Shaping a nanobody against an arsenate reductase family protein

A surface made of long charged side chains, small hydroxyls and scattered patches of hydrocarbon poses an awkward problem: a binder must cover the greasy parts without leaving the polar groups short of partners. This site, on an arsenate reductase family protein from a Myxococcales bacterium, was such a surface, and the binder was a nanobody of 112 residues.

Target sequence: MITLYGIPNCGSVKKAKDWLKDKGIDFQEVNWKKRPITRSEMSRFVEVKGLDVILNRRGMTWRKLGLKDQNLSPGELLDQLLEHQGLMKRPVIDKGGALIVGYDADAYEDFF

Starting nanobody: EVQLVESGGGLVQAGGSLRLSCVASGIISSNNALAWYRQPPGNERDWVATIEGGYTIYADSVKGRFTVSRDNAKNTLYLQMNSLEPEDTATYYCWDITLDIWGQGTLVTVSS

Predicted structure:
């Protein structure tokens, strides 16, 4: 089972979906604006890839929330991710428990 | 096979309150992600709130007005809706995201 997490209006998400379709790879899509990523799902993303990979510290949501100045613990950062899922890099693709984050066609060739 | 049944919908004046219930026919793990969704007339189903292991998150449009909770002993999910507005008019559905099981829906009509 392959599941892609993201939002449909994101360029990286579109590129990832187009790549998968061109290769004939079936996947389920989770648009987190319509179905928020669950705590169990987000916790596993962070456990497998780490906060530095999962968090988008360069995005507008990070800046608007002022998180840099708050010195949050890993658990508090997970709570922020759950509350504001735009903090997550996109897409996140789950292939049978293995994760890949963002779009990178060369990495996708090795992963899939 | 677990079934979900919503109740508590009805007609209420703007500014009023309603409490919705979603009763499961069997045991649902306390760790399952449970959610409320709503479908306004002529529109798509929209996410309202999620509860998972006591952790709660809300759509921006309902924060501060709606509270999701559950009673694990009764296999029941609740949605307390306060300060209701006409735009809250919708059929409300509960969803066990973990089991992918939906209820039948309960209609809430908020009159001005």
């Amino acid at each position: 089972m392959i599941t892609l997490y993201g939002i449909p209006n994101c360029g990286s998400v579109k590129k990832a979906k187009d790549w998968l379709k061109d290769k004939g790879i079936d996947f389920q899509e989770v648009n987190w604006k319509k179905r928020p990523i669950t705590r169990s799902e987000m916790s596993r993303f962070v456990e497998v890839k780490g906060l530095d990979v999962i968090l988008n510290r360069r995005g507008m949501t990070w800046r608007k929330l002022g998180l840099k100045d708050q010195n949050l613990s890993p658990g508090e950062l997970l709570d922020q991710l759950l509350e504001h899922q735009g903090l997550m890099k996109r897409p996140v693709i789950d292939k049978g428990g293995a994760l890949i984050v963002g779009y990178d066609a060369d990495a996708y060739e090795d992963f899939f | 096979e677990v079934q979900l049944v919503e109740s508590g919908g009805g007609l209420v004046q703007a500014g009023g309150s309603l409490r919705l219930s979603c009763v499961a026919s069997g045991i649902i793990s306390s760790n399952n992600a449970l959610a409320w969704y709503r479908q306004p007339p002529g529109n798509e189903r929209d996410w309202v709130a999620t509860i998972e292991g006591g952790y709660t998150i809300y759509a921006d449009s309902v924060k501060g007005r709606f509270t999701v909770s559950r009673d694990n002993a009764k296999n029941t999910l609740y949605l307390q809706m306060n300060s209701l507005e006409p735009e809250d008019t919708a059929t409300y559905y509960c969803w066990d995201i973990t089991l992918d099981i939906w209820g039948q829906g309960t209609l809430v009509t908020v009159s001005s």

Numbering runs sequentially along each chain and follows no antibody scheme. All structures and binding changes here were computed, from how a predictive model rated each variant's interface, and none was measured.

The site comprised a target loop from Lys34 to Thr38, the helical residues Arg39 and Ser40 just after it, and another helical stretch bearing Leu82, Glu83 and Gln85. From the nanobody's framework, Tyr37 hydrogen-bonded to the backbone of target Lys34, Glu44 formed a salt bridge with that lysine, Trp47 rested on Pro36, and Lys63 paired with Glu83. The binding loops, CDR1 to CDR3, supplied the rest. Each mutant was built on the working design, the best so far, and compared with it.

The first mutant carried Y55R and I57M, both in CDR2; predicted target binding was diminished. The nanobody's Tyr55 had lain against target Arg39 and Leu82, while Ile57 only grazed Leu82 and Glu83. The mutant could not be placed reliably, so its new contacts were unknown. An arginine facing Arg39 might have been repelled, but the methionine could also have contributed.

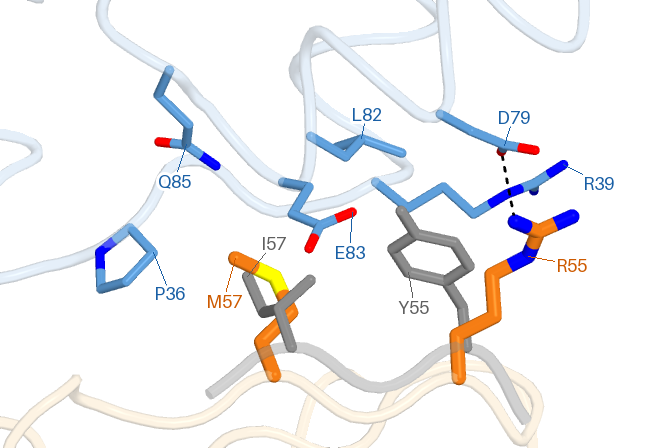
Y55R and I57M near target Pro36, Arg39, Leu82 and Glu83, with old side chains in gray, new ones in orange and target residues in blue. Each close-up shows one of several predicted models, with close polar atoms joined by dashes; a bond that most other predictions lack is treated as absent in the text.

With N32D in CDR1, the nanobody's affinity was predicted to fall. Asn32 had made no lasting contact with the target, yet the aspartate version had no dependable bound arrangement. The contacts did not explain this result.

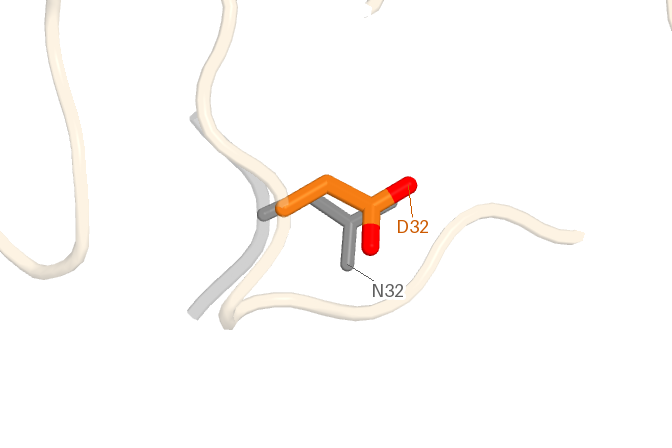
N32D, with no target residue close enough to be drawn.

Following A33D and Y55R, the modeled complex was less stable. Ala33, in CDR1, had set its methyl group against target Thr38. Aspartate brought a charge to that close contact, while arginine again removed the ring beside Arg39 and Leu82. Either might explain why no clear binding geometry emerged.

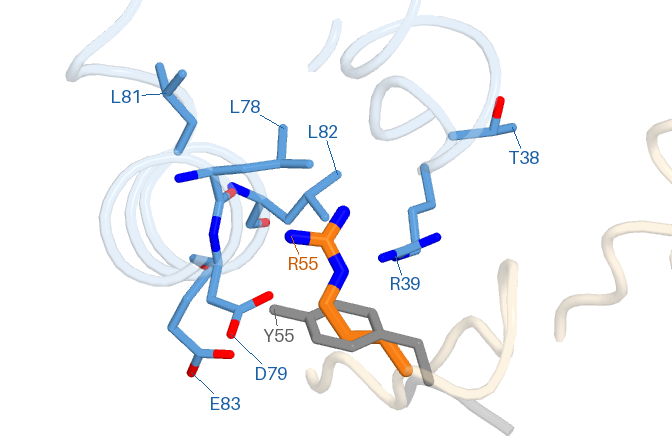
Y55R, overlaid on the earlier design's pose, near target Thr38, Arg39 and Leu82.

When N32D and A33D were modeled together, the complex was destabilized, and its arrangement was uncertain. A basic target loop might seem to invite acids, but the nanobody's Ala33 had faced the uncharged Thr38. Since N32D had already fared poorly alone, this mutant said little about Asp33 itself.

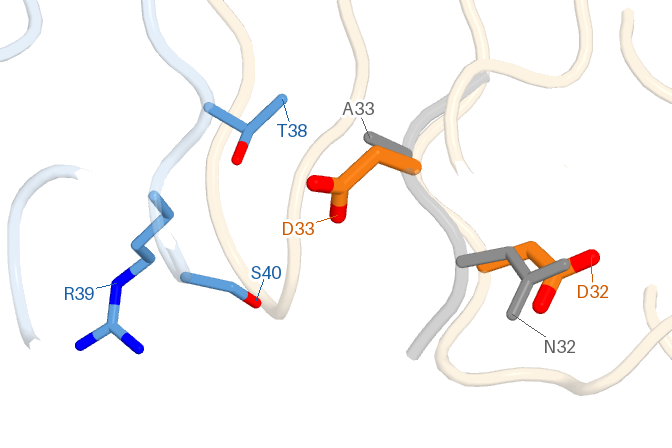
A33D and N32D, overlaid on the earlier design's pose, with target Thr38, Arg39 and Ser40.

The next mutant combined Y55N with I97L; computed binding was weakened, with no trustworthy placement. Asparagine offered much less surface than tyrosine to target Arg39 and Leu82. In CDR3, Ile97 had nestled against target Arg35 and Thr38, and leucine, though the same size, branches at a different carbon. The two effects could not be separated.

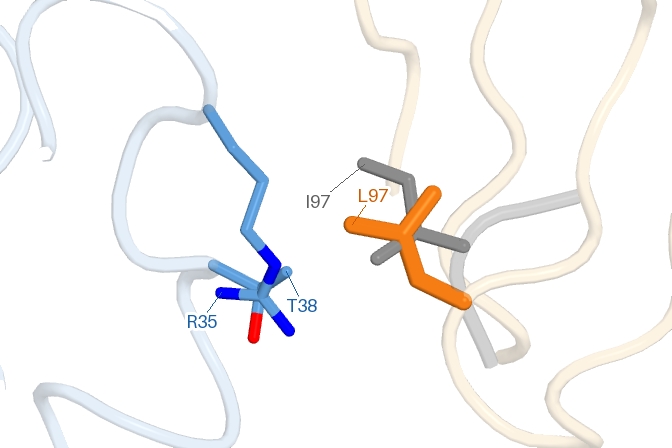
I97L beside target Arg35 and Thr38.

With Y55W alone, affinity was predicted to rise sharply. Tryptophan kept the tyrosine's contacts with target Arg39 and Leu82 and also reached Thr38. A broad aromatic face can lie along an arginine side chain while covering neighboring methyl groups, and the larger ring probably did this more completely. This mutant became the working design.

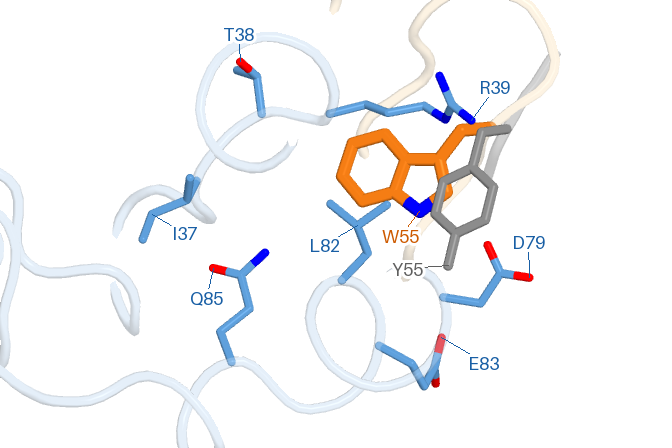
Y55W among target Thr38, Arg39 and Leu82.

Following E52I in CDR2, the predicted complex was far less stable and had no well-defined geometry. The nanobody's Glu52 had leaned on target Arg39 and hydrogen-bonded to the backbone of Arg39 and Ser40, as well as to the serine side chain. Backbone NH groups in a helix's first turn lack partners within the helix, and a carboxylate suits them well. Isoleucine could accept no such bonds, which likely explained the loss.

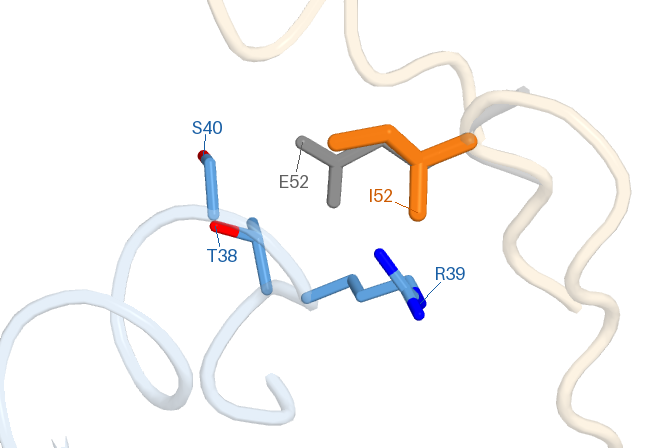
E52I, overlaid on the earlier design's pose, beside target Thr38, Arg39 and Ser40.

When A33G and I97F were modeled, the complex was strongly destabilized and could not be positioned with confidence. Both original residues had touched target Thr38, and Ile97 had also met Arg35. Glycine removed a methyl group and may have loosened CDR1, while phenylalanine may have crowded the CDR3 contact. Neither was tested alone.

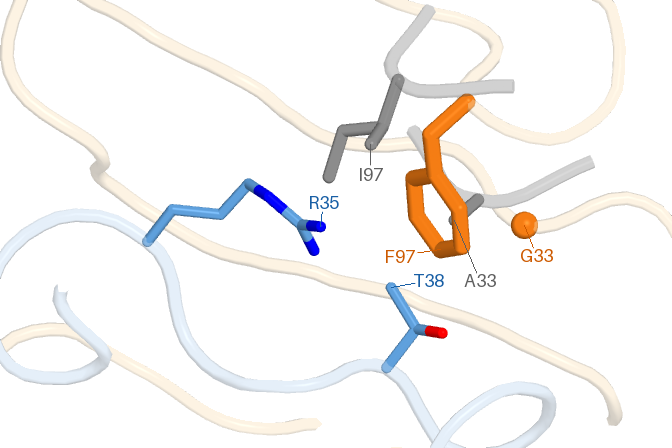
I97F and A33G near target Arg35 and Thr38.

Another mutant carried E52M; predicted binding was greatly diminished, and no reliable pose was found. Methionine is unbranched and flexible like glutamate, but is a poor hydrogen-bond acceptor. Similar reach apparently could not stand in for the bonds to target Arg39 and Ser40.

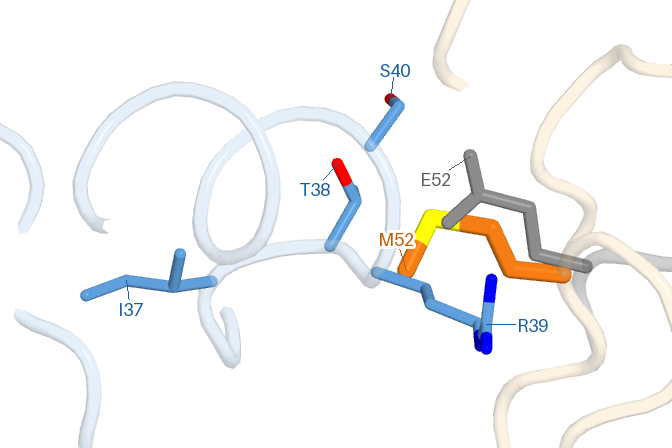
E52M, overlaid on the earlier design's pose, near target Thr38, Arg39 and Ser40.

With I57L and D100N, affinity was expected to rise. Where Ile57 had only brushed target Leu82 and Glu83, Leu57 settled against Pro36 and Glu83, and the nanobody's Glu52 gained packing against Ser40. Position 100, in CDR3, made no persistent target contact as either residue. The contacts pointed toward leucine, whose more distant branch may have fitted better, but an indirect effect of removing the aspartate's charge remained possible. Both replacements joined Trp55 in the working design.

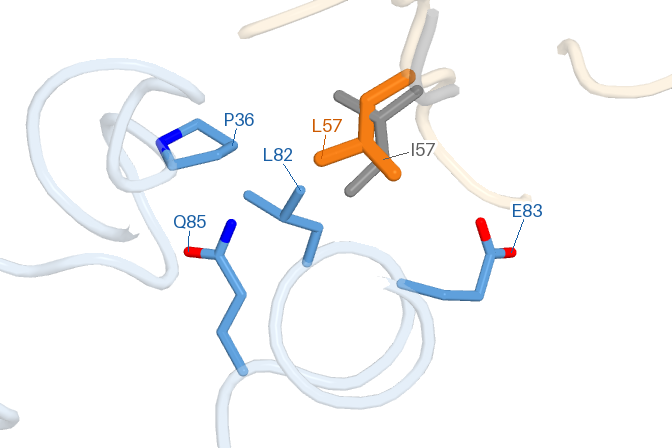
I57L near target Pro36, Leu82 and Glu83.

Following L57N, the computed complex was much less stable. Asparagine gave up the packing on target Pro36 and Glu83 and merely skimmed Leu82. The nanobody's Glu52 also lost its packing on Ser40, and Trp55 its contact with Thr38. Asparagine resembles leucine in outline, so a nonpolar surface seemed to matter here, perhaps by seating the whole of CDR2.

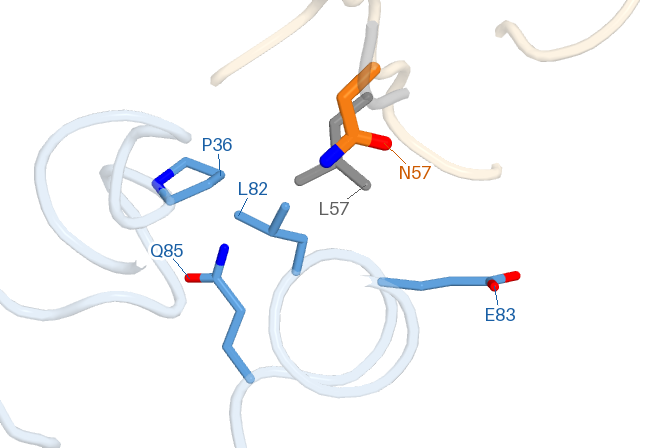
L57N near target Pro36, Leu82 and Glu83.

When the reversion W55Y was modeled, the complex was destabilized. Tyrosine still met target Arg39 and Leu82 but no longer reached Thr38, and the nanobody's Glu52 ceased to pack on Ser40. The larger ring thus kept its predicted advantage with Leu57 and Asn100 present.

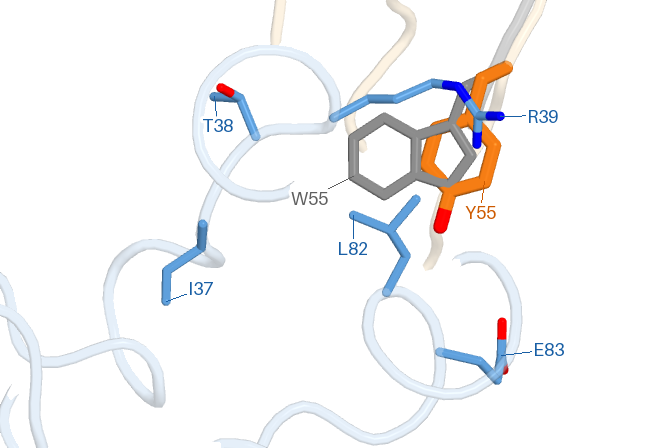
W55Y among target Thr38, Arg39 and Leu82.

The next mutant carried L57F; predicted binding dropped steeply, leaving no credible pose. Phenylalanine was nonpolar like leucine, but its rigid ring may have been too bulky for the space by target Pro36 and Glu83. Together with the asparagine result, this suggested that both shape and polarity counted.

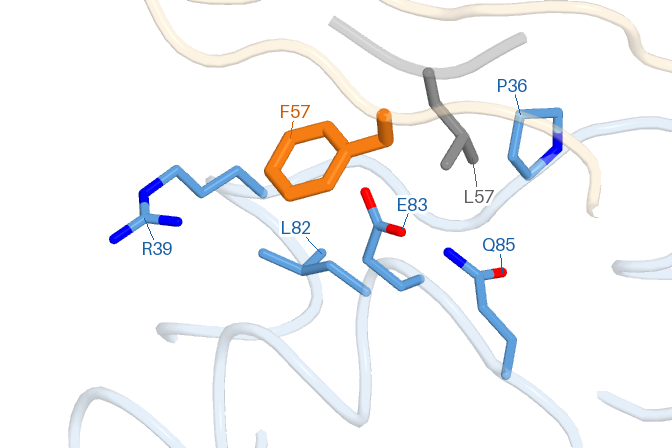
L57F near target Pro36, Leu82 and Glu83.

With E52M, now in the design containing Leu57 and Asn100, affinity was again predicted to fall sharply, and the placement was unresolved. Glu52 had both packed on and hydrogen-bonded to target Arg39 and Ser40. The improved surroundings apparently did not make those bonds dispensable.

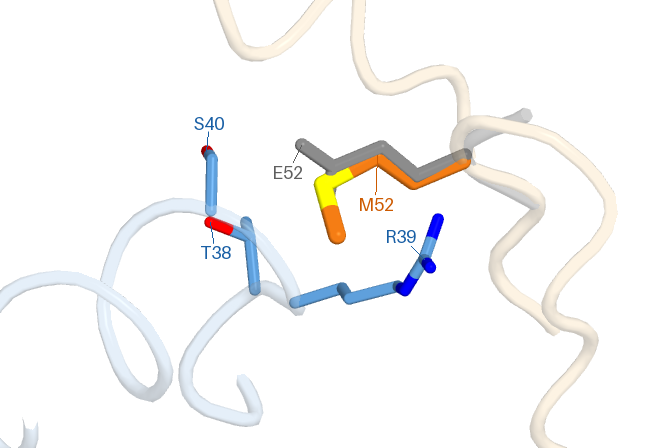
E52M, overlaid on the earlier design's pose, beside target Thr38, Arg39 and Ser40.

Following A33D and W95F, the modeled complex was far less stable, with no settled arrangement. Trp95, in CDR3, had lain against target Arg35, and phenylalanine offered a smaller face to that arginine. Aspartate again replaced the methyl group next to Thr38. Every mutant with Asp33 had fared poorly, but each had carried another replacement too.

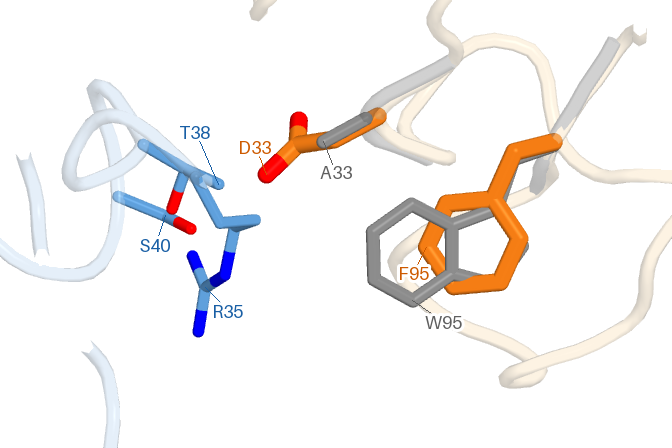
W95F and A33D, overlaid on the earlier design's pose, near target Arg35, Thr38 and Ser40.

When E52Q and L57Y were modeled, the complex was severely destabilized and its geometry was in doubt. Glutamine could still hydrogen-bond, but lacked the charge that glutamate had presented to target Arg39 and Ser40. Tyrosine put a ring near Pro36 and Glu83, where phenylalanine had already done badly, so the loss could not be pinned on glutamine.

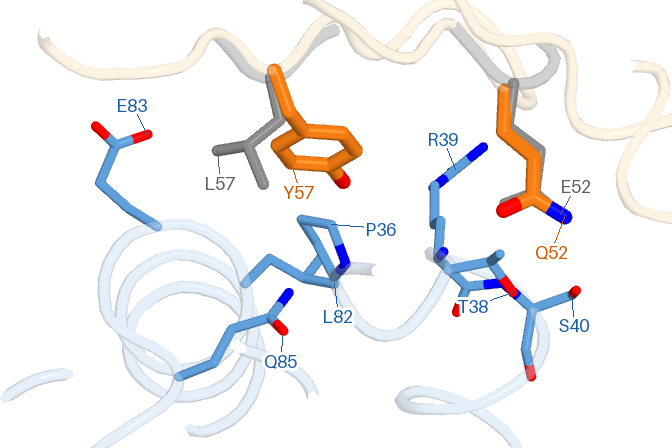
E52Q and L57Y, overlaid on the earlier design's pose, near target Pro36, Arg39, Ser40 and Glu83.

The best design overall carried Y55W, I57L and D100N. It had a confidently modeled interface and was predicted to bind far better than the starting nanobody.

Final nanobody: EVQLVESGGGLVQAGGSLRLSCVASGIISSNNALAWYRQPPGNERDWVATIEGGWTLYADSVKGRFTVSRDNAKNTLYLQMNSLEPEDTATYYCWDITLNIWGQGTLVTVSS

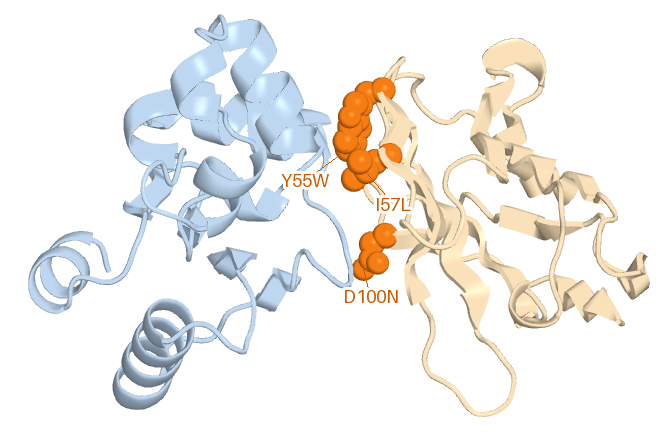
The whole final complex, with the target in pale blue, the nanobody in pale orange and the side chains changed by Y55W, I57L and D100N as orange spheres.

For this target, the predictions favored three things in the nanobody's CDR2: glutamate at 52 to hydrogen-bond with target Arg39 and Ser40, tryptophan at 55 to span Thr38, Arg39 and Leu82, and a medium-sized aliphatic residue, leucine, at 57 against Pro36 and Glu83. They supported keeping Ala33 by target Thr38, and Trp95 and Ile97 by Arg35, although these were only ever changed in pairs with another replacement. The framework contacts from Tyr37, Glu44, Trp47 and Lys63 remained in the final design but went untested. The predictions argued against nonpolar replacements at 52, a smaller side chain at 55, asparagine or an aromatic ring at 57, and aspartate at 32, with weaker evidence against arginine at 55 and aspartate at 33.